One arginine stands out on the target, a DUF2384 domain-containing protein from Microvirga: an aspartate, a serine and two tyrosines of the starting 64-residue minibinder all gather around it.

Target sequence: MSAAPAASIQSHDAAIVAKAVSRAAERLGLPGKVLGATIGLSEPSISRLKKGSYVLAPDSKSFELAILFLRAYRSLDAIVGGDATVAGRWLNSFNTALNARPVDAIQRITGLYQIIEYLDSRRAPL

Starting binder: MTKEEKEELRDLLKKKFPEEKIFDRVYSIAYVLVQDSGAFKAFKEAAESNPDISADELLKRFAN

In silico complex, binder last:
């Protein structure tokens, strides 16, 4: 028997996060394959998520990873002052502190956390 | 949004949802959904005019 969590886990909450994830990924120019690896979804699921037809279950690991991805996006956007071209170049350039390109590191949960910590440590106000 | 509006959004959400885990989630989502100065104004008015509005209901207004 499922002891459904409180009303805070609703289908519209999932739709909101899916829309935000799709928008952030588009702004960064992330390929669907990379986004899929980041939040733990197949490429067909990412395609459906971008069309608004994928249900991102709020109690899933993919939902949690989606929230972390949005946190990473927020931190990166703050550092680059909203410049998506600069953000894209940062993602694709080898970063010695991460010992990886951020676009590769983000596809591992440990790398996603490293990116968030890295960006937050370099951007104090936001 | 401008840099000033993004900072204002953070401060608004921190005051409205002071619990750290709720604030961080709502701000991360709203940061992406509130795209311009007009959307920010509408978001701010909704948050200020509805003192008891839940995080989900506030964000839902931008899901359409």
């Amino acid at each position: 028997m499922s002891a459904a969590p409180a009303a805070s886990i609703q289908s519209h909450d999932a739709a909101i996060v899916a829309k935000a994830v799709s928008r952030a990924a588009e702004r960064l120019g992330l390929p669907g394959k990379v986004l899929g690896a980041t939040i733990g979804l197949s490429e067909p699921s990412i395609s459906r998520l971008k069309k608004g037809s994928y249900v991102l279950a709020p109690d899933s690991k993919s939902f949690e990873l989606a929230i972390l991805f949005l946190r990473a996006y927020r931190s990166l956007d703050a550092i680059v002052g909203g410049d998506a071209t600069v953000a894209g170049r940062w993602l694709n350039s080898f970063n010695t502190a991460l010992n990886a390109r951020p676009v590769d590191a983000i596809q591992r949960i440990t790398g996603l956390y490293q990116i968030i910590e890295y960006l937050d440590s370099r951007r104090a106000p936001l | 949004m401008t840099k000033e509006e993004k900072e204002e959004l953070r401060d608004l959400l921190k005051k409205k949802f002071p619990e750290e885990k709720i604030f961080d989630r709502v701000y991360s989502i709203a940061y992406v959904l509130v795209q311009d100065s007009g959307a920010f104004k509408a978001f701010k008015e909704a948050a200020e005019s509805n003192p008891d509005i839940s995080a989900d209901e506030l964000l839902k207004r931008f899901a359409n």

That arginine is R74, and the binder meets it with helix 2, which also lies across the target's nonpolar V17, A20, I67 and L70. Every structure and outcome here is computed, and no binding was measured. Each design mutates the best binder so far, the incumbent, and is compared with it.

## Design 1

What does A63K+N64Q do at the binder's tail?

Prediction: Computed binding is essentially unchanged, and the starting binder stays. K63 keeps the backbone hydrogen bond to target K19 and adds contact with I16, while Q64 gains a backbone bond to K19. These additions bring no evident benefit.

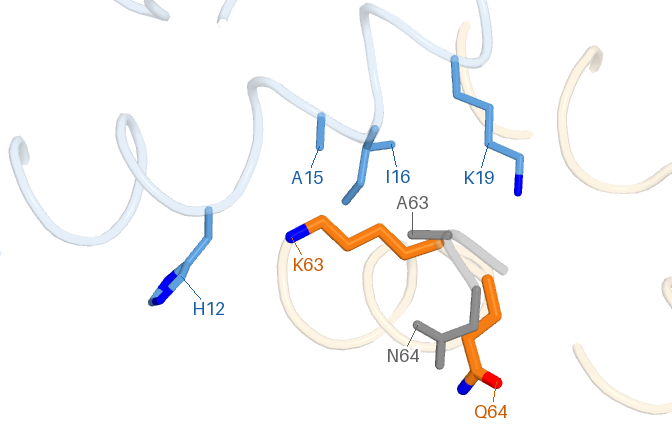
A63K+N64Q near target I16 and K19, with old side chains gray, new ones orange and target residues blue. These views use one predicted model apiece and draw its polar contacts as dashes; some don't hold up in repeat predictions, and the text doesn't count them.

## Design 2

How does R10W+I29M fare, in helices 1 and 2?

Prediction: The binder is predicted to bind more weakly. Position 10 has no lasting target contact either way. M29 adds target I16 and A20 to isoleucine's V17 and I67, but binder A63 loses its bond to K19. Touching more residues need not mean fitting better.

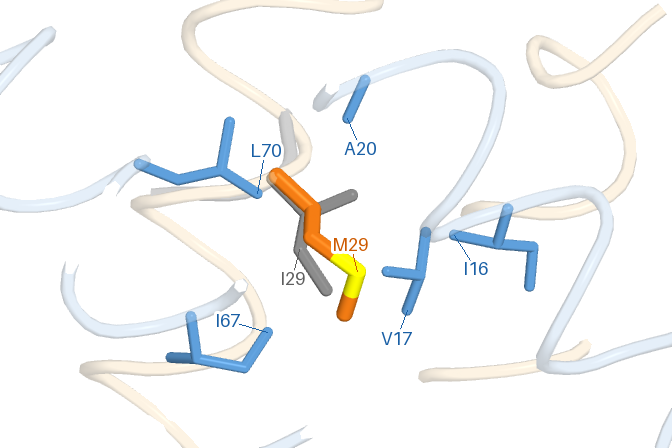
I29M beside target I16, V17, A20 and I67.

## Design 3

What follows from I29L+L33F+A63T, in helix 2 and the tail?

Prediction: Computed binding goes up, and this becomes the incumbent. L29 trades target I67 for I16. Where leucine reached only A20, F33 also covers I16, K19 and R23, plausibly because a flat ring suits the nonpolar stems of lysine and arginine. T63 adds contact with I16 and a backbone bond to R23. No single mutation can claim the gain.

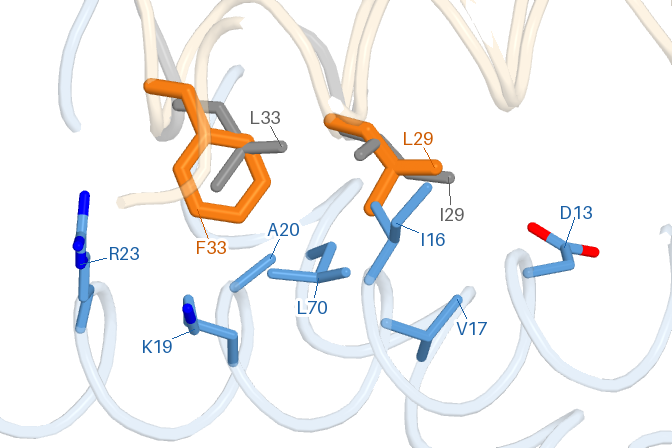
I29L+L33F among target I16, V17, K19, A20 and R23.

## Design 4

What is the effect of R10K+V32M+Q35R?

Prediction: It is computed to be strongly unfavorable. Position 10 remains off the interface. In helix 2, M32 adds target A24, and its backbone bond moves from R27 to R23. In the next loop, R35 pairs with target D77 but puts positive charge beside R27. Binder K6 loses its own salt bridge to D77, and the tail releases R23. Crowding and repulsion may both contribute.

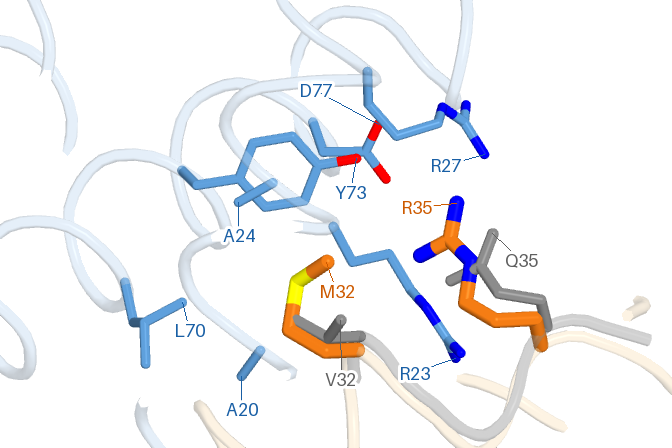
V32M+Q35R near target R23, A24, R27 and D77.

## Design 5

Where does R10Y+L29I+F33I lead?

Prediction: Computed binding goes down. Y10 reaches target L126 and I29 regains I67, but I33 lacks the ring's contact with R23. Binder Y31 and T63 also lose bonds to target A78 and R23, losses that may outweigh the new packing.

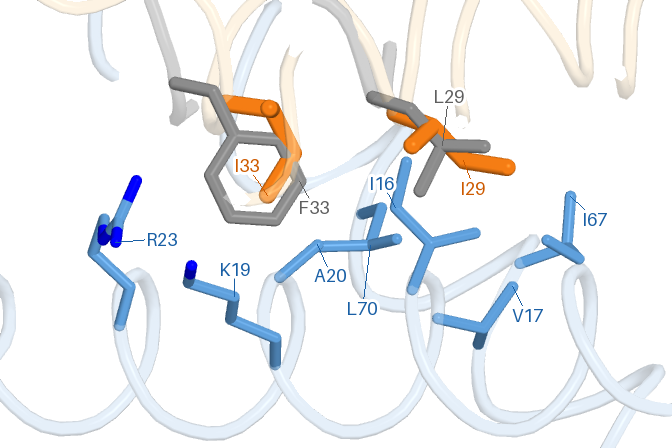
F33I+L29I with target I16, V17, R23 and I67.

## Design 6

How does the binder respond to V32L+E57M+T63E?

Prediction: It is predicted to bind much more weakly. Like methionine, L32 reaches target A24 and shifts its backbone bond to R23, suggesting that extra length nudges the helix. E63 forms a salt bridge with K19 but gives up threonine's I16 contact and both backbone bonds. Position 57, in helix 4, stays clear of the target.

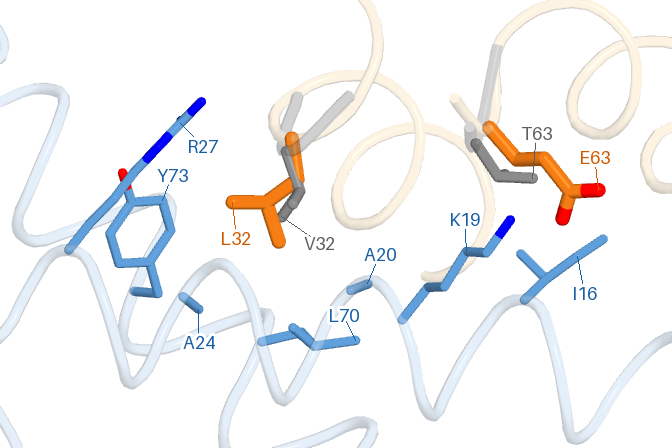
V32L+T63E near target I16, K19, A24 and R27.

## Design 7

What does F33Y+E57R bring?

Prediction: The binder is predicted to bind more tightly, and both mutations are carried forward. Y33 still lies against target K19, A20 and R23, and now hydrogen-bonds to the backbone of I16 and A20. Binder R25 loses its salt bridge to D13. Tyrosine's hydroxyl is a plausible cause of the gain, although R57, without touching the target steadily, changes the binder's charge and could contribute.

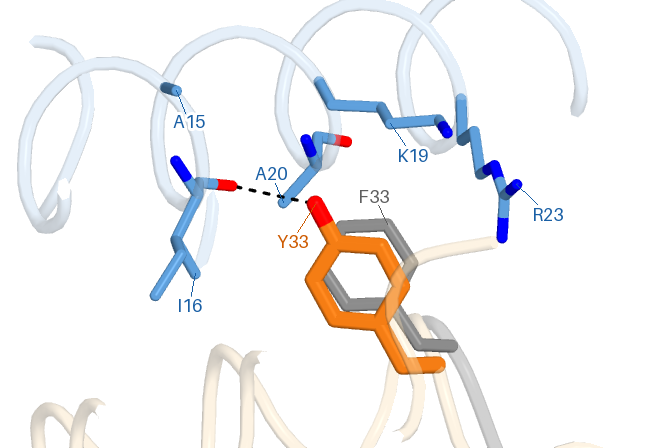
F33Y against target I16, K19, A20 and R23.

## Design 8

What comes of L29I+A46L, in helices 2 and 3?

Prediction: The pair is computed to be unfavorable. Position 46 makes no regular target contact. I29 swaps target I16 for I67, while binder Y33 loses its bond to A20 and T63 loses both backbone bonds. Isoleucine branches closer to the backbone than leucine and may seat the helix differently.

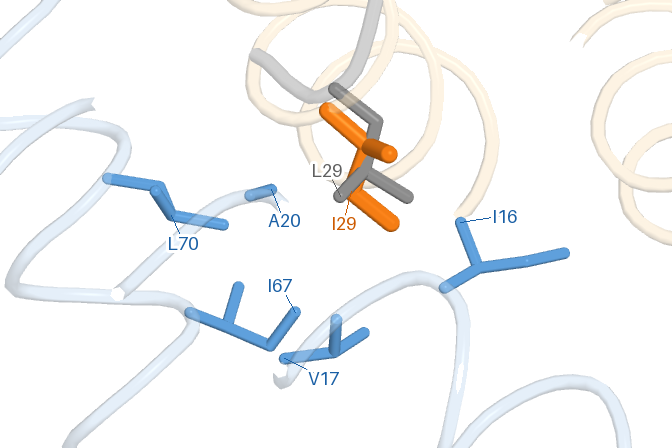
L29I beside target I16, V17 and I67.

## Design 9

How does L29V+Y33L+T63N compare?

Prediction: Computed binding falls sharply. The shorter V29 only grazes the patch around target I16 and V17. L33 retains K19 and A20 but loses R23 and tyrosine's hydrogen bonds, and N63 keeps only I16. The interface appears to loosen in several places at once.

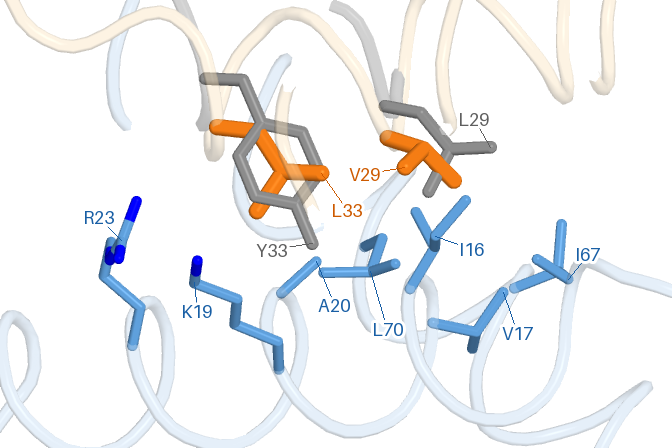
Y33L+L29V near target I16, V17, K19 and A20.

## Design 10

What happens to helix 2 with Y31R+Y33F?

Prediction: Computed binding drops steeply, and the binder's placement is too uncertain to read new contacts. Y31 had rested on target Y73, R74 and D77, hydrogen-bonding to D77 and the A78 backbone. Arginine would remove that ring and bring like charge toward R74, while F33 lacks tyrosine's hydroxyl.

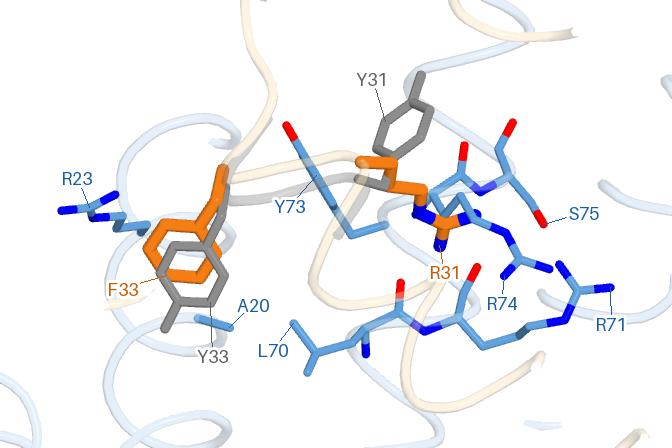
Y31R+Y33F laid onto the incumbent's pose, near target A20, R23, Y73 and R74.

## Design 11

What about S28A+Q35L?

Prediction: This is computed to be highly unfavorable, with no reliable binding position. In helix 2, S28 had touched target L70 and hydrogen-bonded to R74, which alanine's side chain cannot do. Q35 had rested against R27. Both mutations remove polar groups beside arginines, so either could matter.

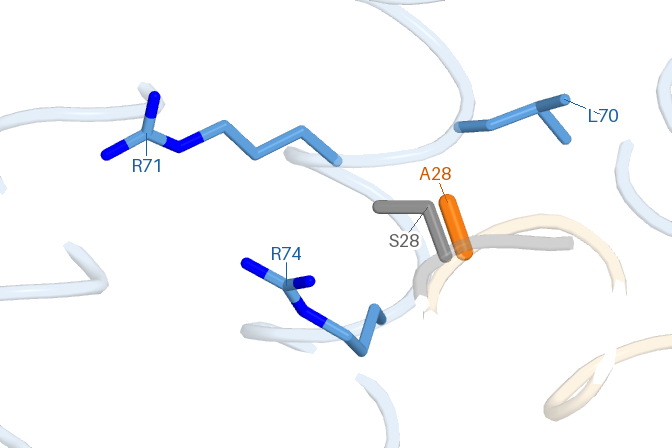
S28A with target L70, R71 and R74.

## Design 12

What results from Y31Q+D56N?

Prediction: Much weaker binding is predicted, and the arrangement of the complex is doubtful. N56, in helix 4, removes a negative charge close to target D13, which ought to ease repulsion. Suspicion therefore falls on Q31, which can hydrogen-bond but lacks tyrosine's broad face for target Y73 and R74.

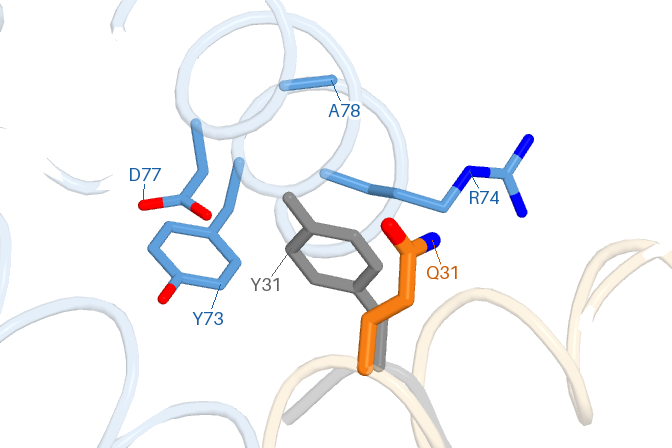
Y31Q laid onto the incumbent's pose, beside target Y73, R74, D77 and A78.

## Design 13

What does Y33L+N64S do?

Prediction: Computed binding holds about level, and the incumbent stays. L33 loses tyrosine's bonds but keeps target K19 and A20 and makes a backbone bond to R23, while S64 gives up its own bond to R23. The contacts do not explain the tie. It does suggest that Y33 is replaceable, and that design 9's fall involved V29 or N63.

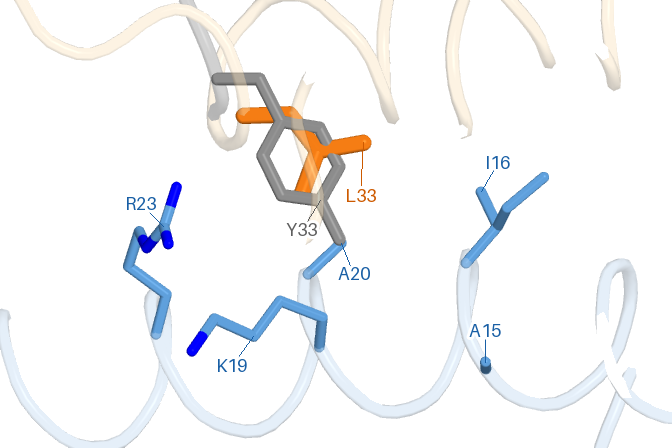
Y33L near target I16, K19, A20 and R23.

## Design 14

What is the outcome of V32L+Y33F?

Prediction: Computed binding goes down markedly. L32 again reaches target A24 and moves its backbone bond from R27 to R23. F33 loses tyrosine's hydrogen bonds, and binder L59 leaves I16. Since an earlier incumbent carried F33, the larger residue at 32 is the likelier cause.

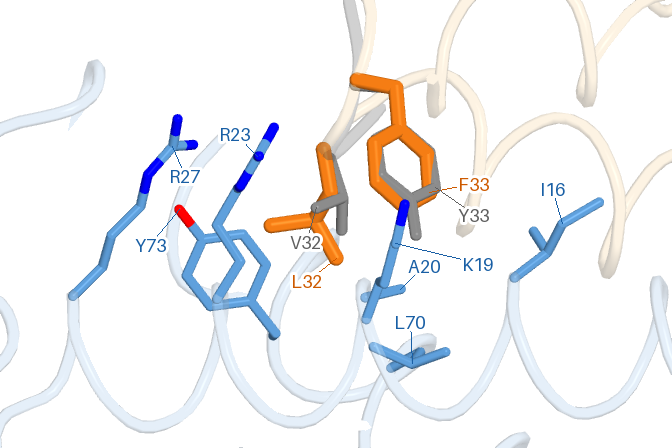
V32L+Y33F among target A20, R23, R27 and Y73.

## Design 15

How does D24W+Y27D play out, early in helix 2?

Prediction: The binder is predicted to bind far more weakly, with no dependable placement. D24 had formed salt bridges with target R71 and R74, and Y27 had lain against R74. Moving the acid one helical turn apparently cannot replace that arrangement.

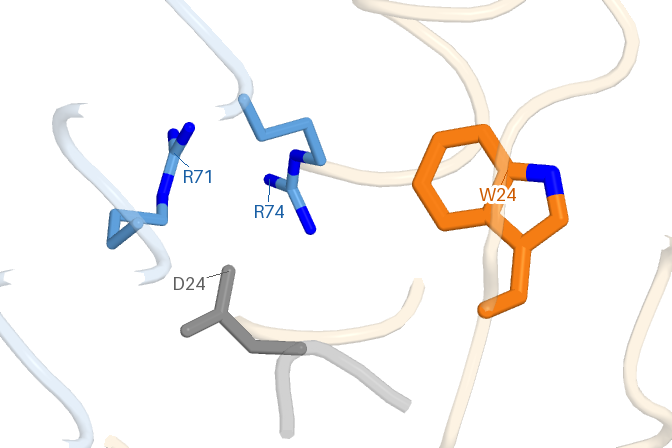
D24W laid onto the incumbent's pose, beside target R71 and R74.

## Design 16

What follows from L29E+L59K?

Prediction: The pair is computed to be very unfavorable, and the complex cannot be modelled with confidence. L29 had covered target I16 and V17, and L59, in helix 4, had touched I16. Charged replacements would probably have to shed water to sit on this nonpolar patch.

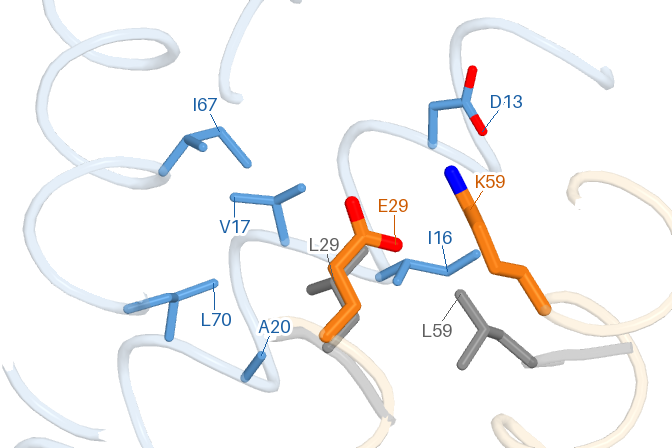
L29E+L59K around target D13, I16, V17 and I67.

## What the target wants

The best binder is design 7, which carries I29L+L33Y+E57R+A63T. It has a confidently modelled interface and is predicted to bind more tightly than the start.

Final binder: MTKEEKEELRDLLKKKFPEEKIFDRVYSLAYVYVQDSGAFKAFKEAAESNPDISADRLLKRFTN

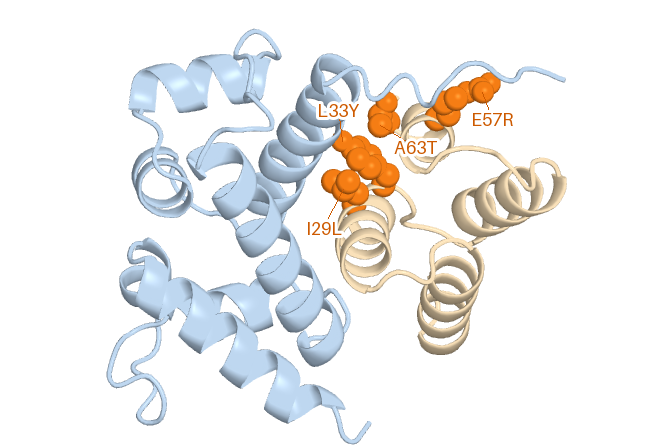
The final complex, with the target pale blue, the binder pale orange and side chains that differ from the start as orange spheres.

Mutations always came in groups, so preferences at single positions are inferences. Around target R71, R74 and D77, the predictions favor keeping the binder's acidic D24, small polar S28, and aromatic Y27 and Y31. On the patch at target I16 and V17, they favor leucines at binder positions 29 and 59. Along target K19, A20 and R23, they favor a compact valine at 32, threonine at 63 and tyrosine at 33, though leucine can serve at 33.

The predictions argue against enlarging position 32, removing the ring at 31, charging the nonpolar patch or placing positive charge beside target R27. A new salt bridge is no guarantee of a computed gain when it comes at the cost of packing and backbone hydrogen bonds.